Student: Which surface of the target does this antibody Fv cover?

Tutor: The target is a transcriptional regulator from Mucilaginibacter, possibly just one domain. The Fv covers a tyrosine-rich loop and a neighbouring patch of arginine and lysine side chains.

Student: Here is the target sequence: MSEIKHITDFFGQAQADKRLGRVHLSLCMALSTYWQANHCRMPFRVTRKRLMELARIYSTATYHKCIKEMVAFGYIEYKPNYNYYKGTQVRLLSLN

And here is the starting Fv, numbered sequentially along each chain: VH: EVQLQESGPGLVKPGGSLSLSCAASGFTSDIDLMSWVRQTPERGLEWVAYIDDDPDDKYAPSTVKGRFTVSRDNAKNTLYLQMNSLTSEDTAVYYCAARVYLGDTVRDYWGQGTLVTVSS VL: DIQMTQSPASLSASVGDRVTITCRASENIDDDLAWYQQKPGKSPKLLVYNANTLAEGVPSRFSGSGSGTDFSLTISSLQPEDFATYYCQHVINTGSTFGSGTKLEIK

Co-folded model of the target and the binder:
Amino acid sequence: MSEIKHITDFFGQAQADKRLGRVHLSLCMALSTYWQANHCRMPFRVTRKRLMELARIYSTATYHKCIKEMVAFGYIEYKPNYNYYKGTQVRLLSLN
Amino acid sequence: EVQLQESGPGLVKPGGSLSLSCAASGFTSDIDLMSWVRQTPERGLEWVAYIDDDPDDKYAPSTVKGRFTVSRDNAKNTLYLQMNSLTSEDTAVYYCAARVYLGDTVRDYWGQGTLVTVSS
Amino acid sequence: DIQMTQSPASLSASVGDRVTITCRASENIDDDLAWYQQKPGKSPKLLVYNANTLAEGVPSRFSGSGSGTDFSLTISSLQPEDFATYYCQHVINTGSTFGSGTKLEIK
Repeated sequence: MSEIKHITDFFGQAQADKRLGRVHLSLCMALSTYWQANHCRMPFRVTRKRLMELARIYSTATYHKCIKEMVAFGYIEYKPNYNYYKGTQVRLLSLN
Repeated sequence: EVQLQESGPGLVKPGGSLSLSCAASGFTSDIDLMSWVRQTPERGLEWVAYIDDDPDDKYAPSTVKGRFTVSRDNAKNTLYLQMNSLTSEDTAVYYCAARVYLGDTVRDYWGQGTLVTVSS
Repeated sequence: DIQMTQSPASLSASVGDRVTITCRASENIDDDLAWYQQKPGKSPKLLVYNANTLAEGVPSRFSGSGSGTDFSLTISSLQPEDFATYYCQHVINTGSTFGSGTKLEIK
């Protein structure tokens, strides 16, 4: 399945990336849960509060730092509240 | 019952300052987004501030940027608008609005509006 | 800034009429458009968001359509409570813009 390969490649790259720590990997898991709950479609909507709960991130400062790093390292696109009837949109990126 | 209630009407002289508040009550879930929108008969509706559930994630249009500061206290469920260096062009009805995400839907709530008058 | 051009500015119609109000964006805004109804002395009420999604509790006689630059709001059979002013809005967190409004009056 291309969806399974896509998410396996995403996690494989993240696990090998020494710039990513436990918090980044926990965020990756939480994002994959959102993606699967959205029927594997891209982009998908998240809320900061629920994403933090799933990722076990308890500080908004830590959350934003982690998100900025995931964007800067090319793992995600993150569009916070671009259209406030759509909410925050996330896209998991193919790193190949 | 879900309600948004803006602070009472204000009268201020040009160059003055005024702080508006909007108290949210009756919400059973967290409010995801809050905004201020103002209205005059001449200009219609104008968005003047936006803030999400992260108090640092906030925006304002260039017409009021630097003069107006939005903030929220999530523990009190209250939205604030600090207005400085006011002119007669800031005379308007100011509405508080709130958005709540519920699964795939969005619920939109508005206060009744509060009149701000800037005149000598 | 994106400009929202709303037309007509006013419209007279009778109960039971089909009416259509239009909104044009100065550049492509995809489906990032909302419609609001406002009665005199009241706050705005959301009717449609994301161009064509009807808000909860809004009667099915209201519908939105369009994408890109050209959008419309249609009321299929006008009711007495529909006489109000209608606004479109380009909805983004960094540059939201309202149209100038369409006043719908009883003929």

Tutor: All the structures and binding effects we discuss are model predictions, not laboratory measurements.

Student: The first trial is light-chain p.Tyr49Val/p.Gln89Leu. The framework tyrosine rests against target Tyr85, and the CDR-L3 glutamine hydrogen-bonds to target Tyr84. What happens?

Tutor: The modelled interaction gets weaker. No reliable pose emerges, but losing both an aromatic surface and a polar partner could be the cause.

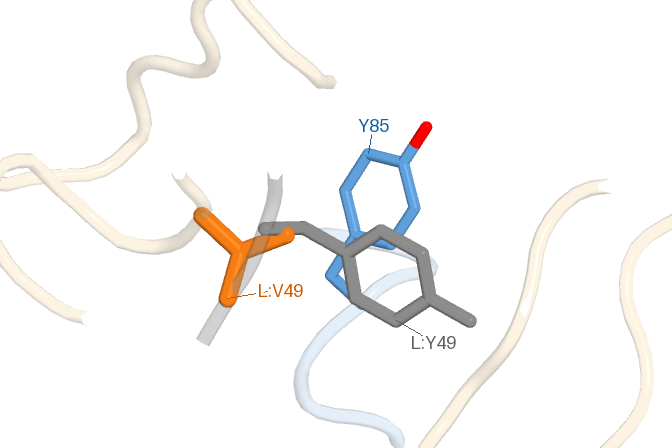
Light-chain p.Tyr49Val beside target Tyr85, with the old side chain gray, the new one orange and target residues blue. Dashes in these pictures mark polar contacts in a single prediction; the discussion ignores those that don't recur across predictions.

Student: What about heavy-chain p.Tyr101Glu/p.Gly103Pro with light-chain p.Asp32Tyr?

Tutor: In CDR-H3, Tyr101 lies against target Arg45 and Thr47 and hydrogen-bonds to the target's Tyr84 backbone, while the Gly103 backbone bonds to Arg45. Light-chain Asp32 bonds to target Asn83 and pairs with Lys86. This combination is expected to hurt. Its placement is uncertain, and any of those contacts could be responsible.

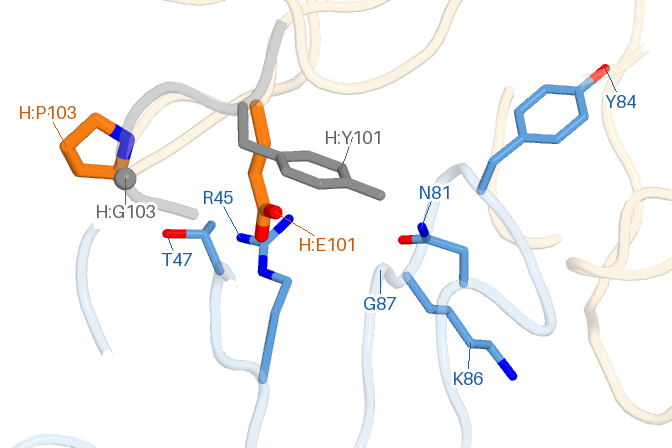
Heavy-chain p.Tyr101Glu/p.Gly103Pro laid onto the earlier pose, near target Arg45, Thr47 and Tyr84.

Student: And light-chain p.Ser96Arg, where the CDR-L3 serine only grazes target Tyr84?

Tutor: It is predicted to bind more weakly. Arginine may be too bulky there, though no dependable pose confirms that.

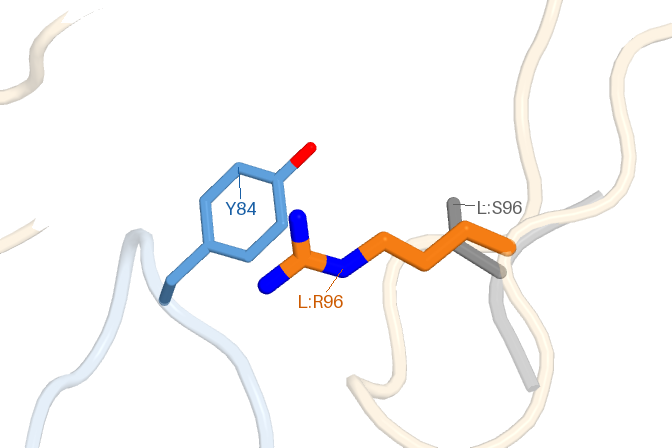
Light-chain p.Ser96Arg laid onto the earlier pose, beside target Tyr84.

Student: Next is heavy-chain p.Asp104Thr with light-chain p.Ile92Asp/p.Asn93Phe. What do the old residues touch?

Tutor: Asp104 brushes target Arg45. Ile92 and Asn93 lean on target Tyr82, and Asn93 also bonds to the backbone of target Asn81 and Tyr82. The variant is expected to be a weaker binder. Its pose is too uncertain to explain why.

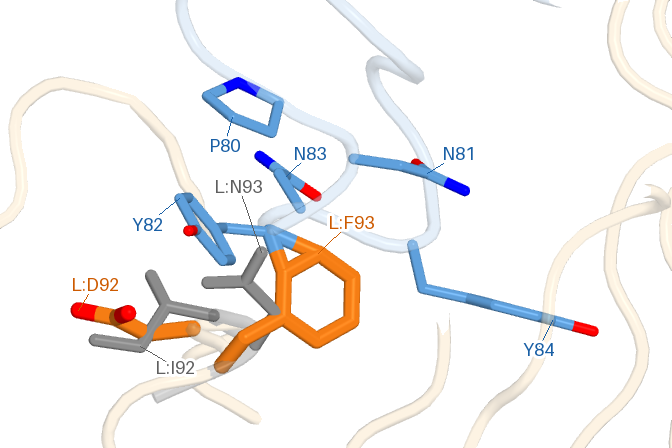
Light-chain p.Ile92Asp/p.Asn93Phe near target Asn81, Tyr82 and Asn83.

Student: Light-chain p.Asp31Trp/p.Gln89Tyr replaces a salt bridge to target Lys86 and that bond to Tyr84. How does it fare?

Tutor: The modelled interaction weakens, with no settled pose. Tryptophan cannot supply the charge, and tyrosine may crowd the target loop.

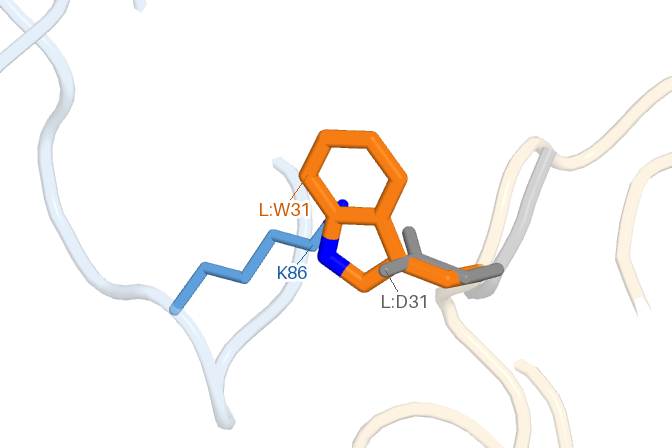
Light-chain p.Asp31Trp laid onto the earlier pose, beside target Lys86.

Student: How about heavy-chain p.Arg99His/p.Asp108Ala with light-chain p.Asn93Arg?

Tutor: Arg99 and Asp108, in CDR-H3, both hydrogen-bond to target Tyr85, and Arg99 touches Tyr84. Asn93 holds target Asn81 and Tyr82. Predicted binding is about unchanged. His99 bonds to and rests on Tyr85, Ala108 makes no lasting contact, and Arg93 retains only the Tyr82 contacts. These positions seem tolerant, unless gains and losses cancel.

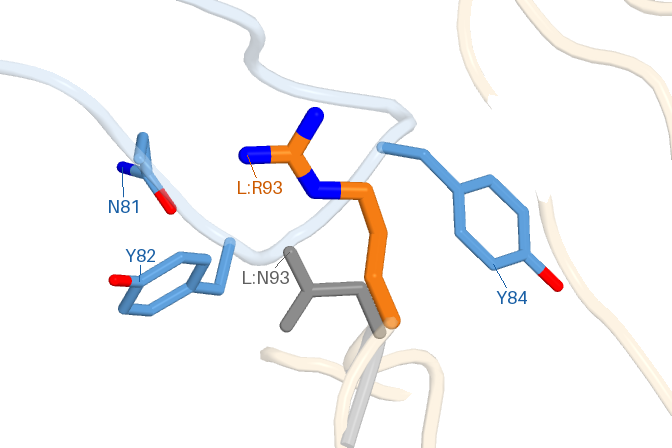
Light-chain p.Asn93Arg near target Asn81, Tyr82 and Tyr84, with the old binder laid onto the new pose.

Student: Then comes heavy-chain p.Asp53Leu with light-chain p.Ile92His. The CDR-H2 aspartate skims target Lys49, and the isoleucine touches target Tyr82.

Tutor: The pair is expected to hurt. Removing an acid near a basic patch might matter, but there is no trustworthy pose to check.

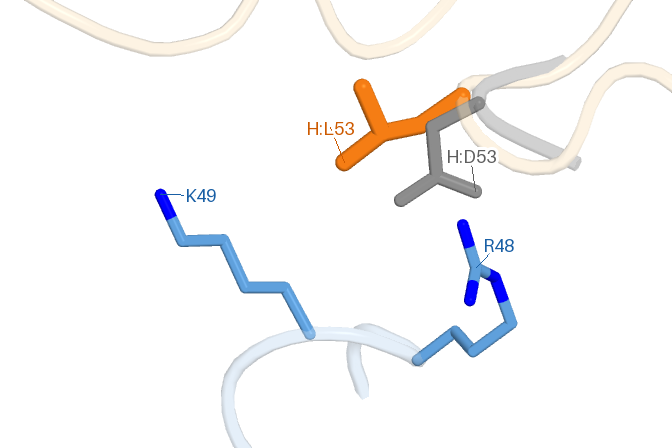
Heavy-chain p.Asp53Leu laid onto the earlier pose, near target Arg48 and Lys49.

Student: What of heavy-chain p.Leu33Ile/p.Tyr101Glu with light-chain p.Ile92Ser?

Tutor: Leu33, in CDR-H1, sits against target Tyr84, Tyr101 spans target Arg45, Thr47 and Tyr84, and Ile92 meets target Tyr82. The modelled interaction stays about level, for reasons the uncertain pose leaves unexplained. The starting design remains the current lead.

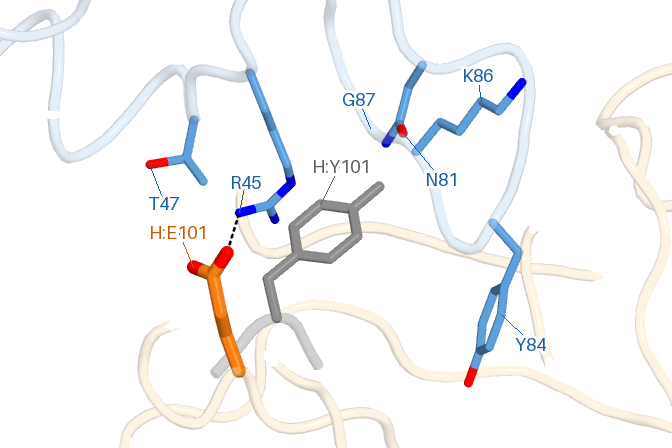
Heavy-chain p.Tyr101Glu near target Arg45, Thr47 and Tyr84.

Student: Now heavy-chain p.Asp54Arg/p.Arg99Leu/p.Asp108Glu. Asp54 lies against target Arg48, Arg99 contacts target Tyr84 and Tyr85, and Asp108 bonds to Tyr85.

Tutor: This design is predicted to bind more tightly and becomes the current lead. Leu99 nestles against both tyrosines, Glu108 keeps the Tyr85 bond, and Arg54 hardly reaches Arg48. Light-chain Val91 gains contact with target Asn83, while light-chain Ile92 loosens from Tyr82. A nonpolar side chain plausibly suits the two rings, but this trial cannot divide the credit.

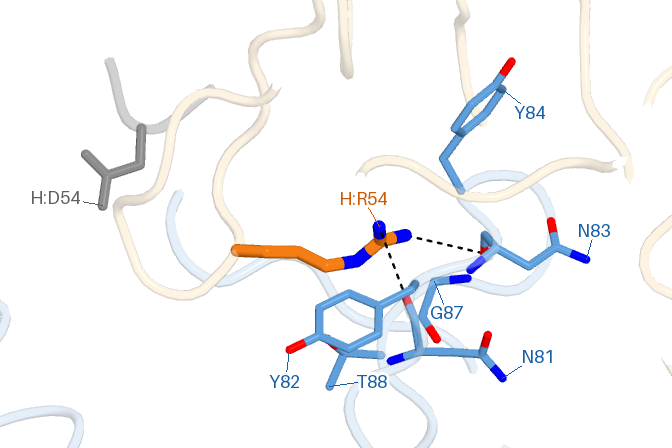
Heavy-chain p.Asp54Arg, with the old binder laid onto the new pose and target Asn81 through Tyr84 drawn.

Student: What does heavy-chain p.Tyr101Thr do alone, given the tyrosine's contacts with target Arg45, Thr47 and Tyr84?

Tutor: The modelled interaction gets weaker. The pose shifts, and Thr101 makes a backbone hydrogen bond to target Lys49 instead. Heavy-chain Asp32 and Asp53 gain salt bridges to target Arg48, but heavy-chain Tyr50, Gly103 and Asp104 lose contacts with target Tyr84, Arg45 and Arg41, respectively. The large ring may help hold CDR-H3 in place.

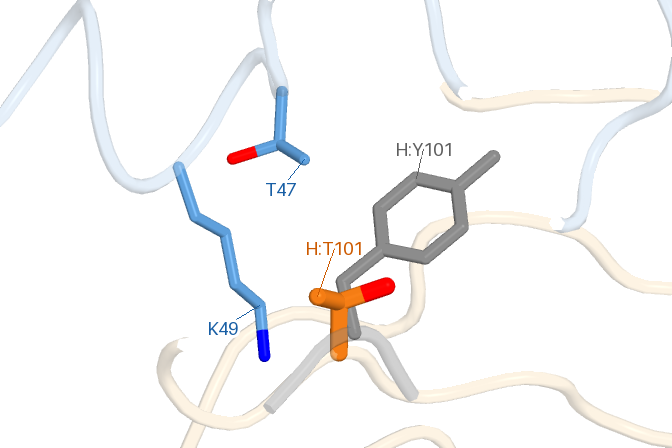
Heavy-chain p.Tyr101Thr near target Thr47 and Lys49, with the old binder laid onto the new pose.

Student: And heavy-chain p.Asp56Gln/p.Leu99Ile? Asp56 just reaches target Arg48, while Leu99 touches target Tyr84 and Tyr85.

Tutor: Little difference in binding is expected, so neither is kept. Ile99 meets both rings, and although Gln56 has no stable contact, heavy-chain Asp57 now pairs with Arg48. Similar chemistry probably covers for each loss.

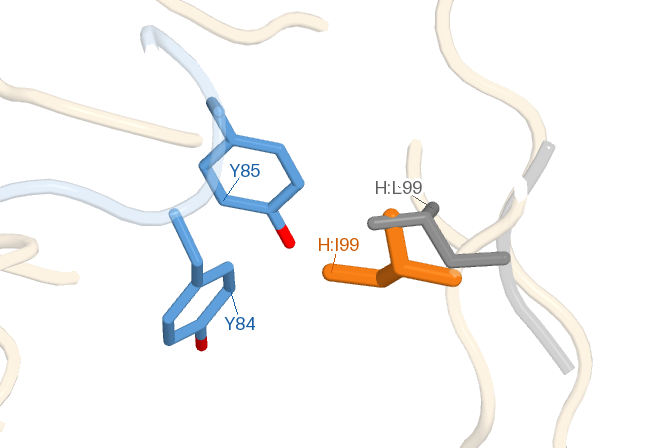
Heavy-chain p.Leu99Ile beside target Tyr84 and Tyr85.

Student: What about light-chain p.Ile92Asp/p.Asn93Lys? Ile92 now grazes target Tyr82, and Asn93 rests on it with a backbone-to-backbone bond.

Tutor: The pair is expected to help, and both join the current lead. Asp92 and Lys93 make the same contacts as before, while light-chain Thr94 newly touches Tyr82. CDR-L3 may sit better as a whole, but neither substitution is isolated.

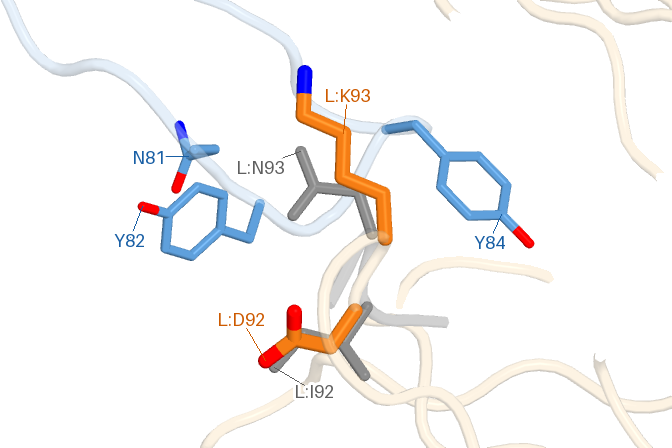
Light-chain p.Ile92Asp/p.Asn93Lys near target Asn81, Tyr82 and Tyr84.

Student: Heavy-chain p.Tyr101His puts a different ring where tyrosine meets target Arg45, Thr47 and Tyr84. With what result?

Tutor: Weaker binding is predicted. His101 keeps the Tyr84 backbone bond and both touches and bonds to Arg45, but leaves Thr47. Heavy-chain Thr105 also loses its backbone bond to Arg45. The smaller ring probably covers too little surface.

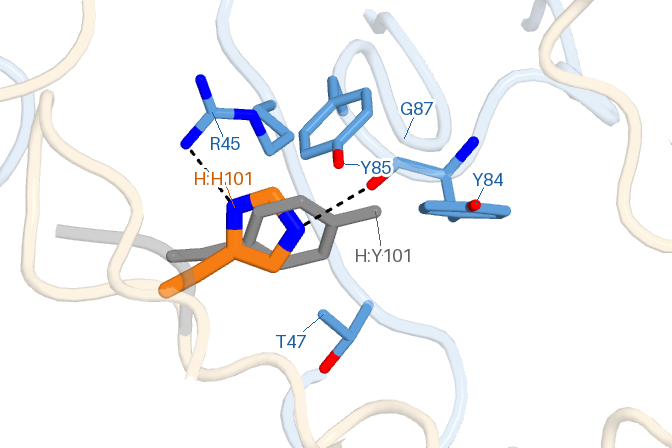
Heavy-chain p.Tyr101His near target Arg45, Thr47 and Tyr84.

Student: And heavy-chain p.Asp53Phe/p.Asp57Tyr/p.Tyr101Ser?

Tutor: Asp53 now rests on target Lys49, Asp57 has no consistent partner, and Tyr101 holds its three target residues. The variant is expected to be a much weaker binder. No credible pose appears, but losing the ring and two acids near a basic surface could add up.

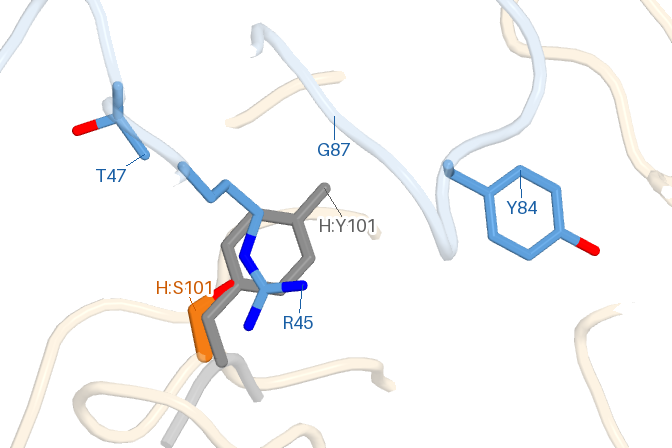
Heavy-chain p.Tyr101Ser laid onto the earlier pose, near target Arg45, Thr47 and Tyr84.

Student: Heavy-chain p.Tyr101Phe removes only the hydroxyl from the ring contacting target Arg45, Thr47 and Tyr84. What follows?

Tutor: The modelled interaction weakens. Phe101 still lies against Arg45 and Thr47, but the Tyr84 backbone bond disappears. Taken with histidine, this suggests the site wants both a full-sized ring and a polar tip.

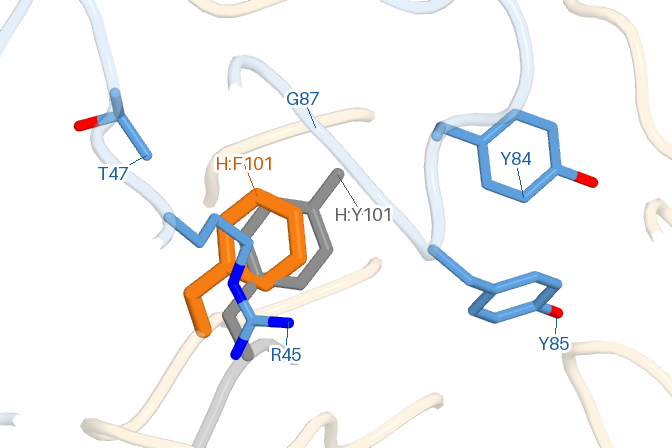
Heavy-chain p.Tyr101Phe near target Arg45, Thr47 and Tyr84.

Student: What if heavy-chain p.Leu99Arg restores the original residue where leucine touches target Tyr84 and Tyr85?

Tutor: That design is predicted to bind far more weakly. Arg99 touches and bonds to Tyr84 but abandons Tyr85, and heavy-chain Thr105 loses its bond to target Arg45. In this background, nonpolar contact with both rings appears to outweigh an added hydrogen bond.

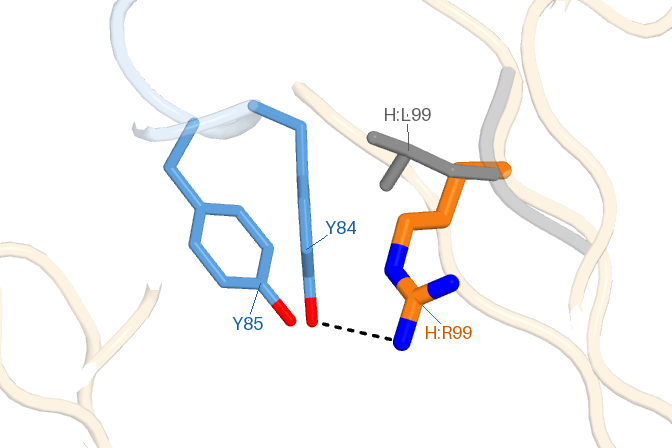
Heavy-chain p.Leu99Arg beside target Tyr84 and Tyr85.

Student: Next is heavy-chain p.Leu99Arg/p.Tyr101Leu with light-chain p.Lys93Leu.

Tutor: Leu99 touches target Tyr84 and Tyr85, Tyr101 bridges target Arg45, Thr47 and Tyr84, and Lys93 holds target Tyr82. Together the substitutions are expected to hurt. Arg99 again misses Tyr85, and Leu101 touches only Arg45. Leu93 adds contact with Tyr84, and heavy-chain Asp30 and Asp32 engage target Arg50, apparently without making up the loss.

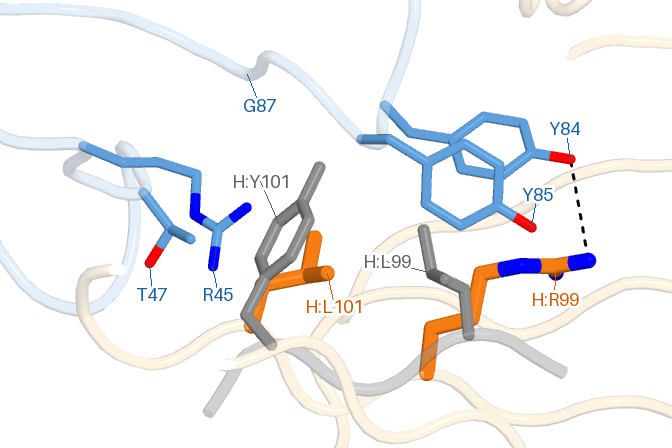
Heavy-chain p.Leu99Arg/p.Tyr101Leu near target Arg45, Thr47, Tyr84 and Tyr85.

Student: And heavy-chain p.Leu33Ile by itself, where leucine sits against target Tyr84?

Tutor: The modelled interaction gets stronger, making this the current lead. Ile33 still touches Tyr84, though heavy-chain Tyr50 loses its hydrogen bond to it. Heavy-chain Arg54 gains contact with target Lys49, heavy-chain Asp56 pairs with target Arg48, and light-chain Asp92 settles against target Tyr82. Isoleucine's different branching may subtly reseat the surrounding loops.

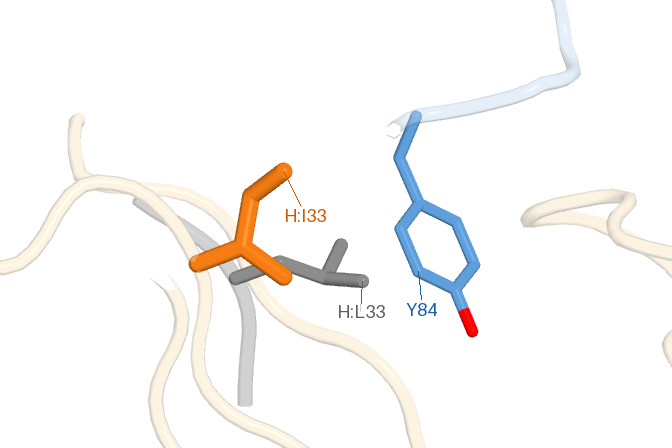
Heavy-chain p.Leu33Ile beside target Tyr84.

Student: Which design comes out best overall?

Tutor: That one, carrying heavy-chain p.Leu33Ile/p.Asp54Arg/p.Arg99Leu/p.Asp108Glu and light-chain p.Ile92Asp/p.Asn93Lys. It is predicted to bind far more tightly than the start, with moderate confidence in its interface.

Its sequence is: VH: EVQLQESGPGLVKPGGSLSLSCAASGFTSDIDIMSWVRQTPERGLEWVAYIDDRPDDKYAPSTVKGRFTVSRDNAKNTLYLQMNSLTSEDTAVYYCAALVYLGDTVREYWGQGTLVTVSS VL: DIQMTQSPASLSASVGDRVTITCRASENIDDDLAWYQQKPGKSPKLLVYNANTLAEGVPSRFSGSGSGTDFSLTISSLQPEDFATYYCQHVDKTGSTFGSGTKLEIK

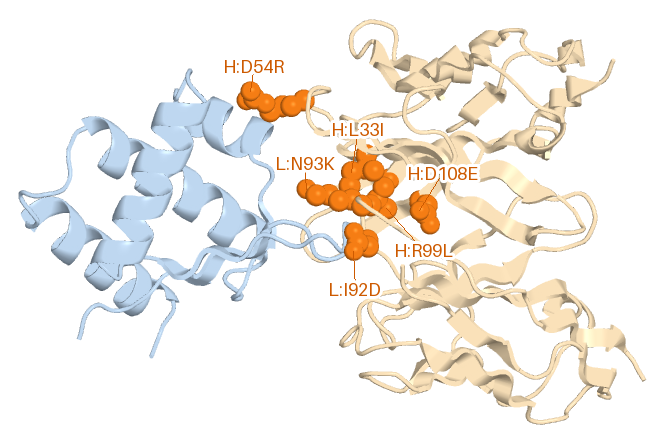
The whole final complex, with the target pale blue, the binder pale orange and side chains that differ from the start as orange spheres.

Student: So what does this target want from a binder?

Tutor: The predictions favor enclosing target Tyr84 and Tyr85 with aliphatic side chains: isoleucine at heavy-chain 33, and leucine or isoleucine at heavy-chain 99. Heavy-chain Glu108 and light-chain Tyr36 and Gln89 supply hydrogen bonds to those tyrosines. At heavy-chain 101, tyrosine is favored for covering target Arg45 and Thr47 while bonding to the Tyr84 backbone.

Around that core, the best model pairs acids with target bases: light-chain Asp31 and Asp32 with Lys86, heavy-chain Asp56 with Arg48, and heavy-chain Asp104 with Arg41. Heavy-chain Arg54 is an exception, close to the like charge of Arg48, and its own contribution is unknown. Light-chain 93 holds target Tyr82 through its backbone with several side chains, and Asp92 with Lys93 is the favored pairing.

The predictions argue against replacing heavy-chain Tyr101 or putting arginine at heavy-chain 99 or light-chain 96. More tentatively, since the evidence comes from combined substitutions, they discourage trading interface acids for bulky hydrophobic residues.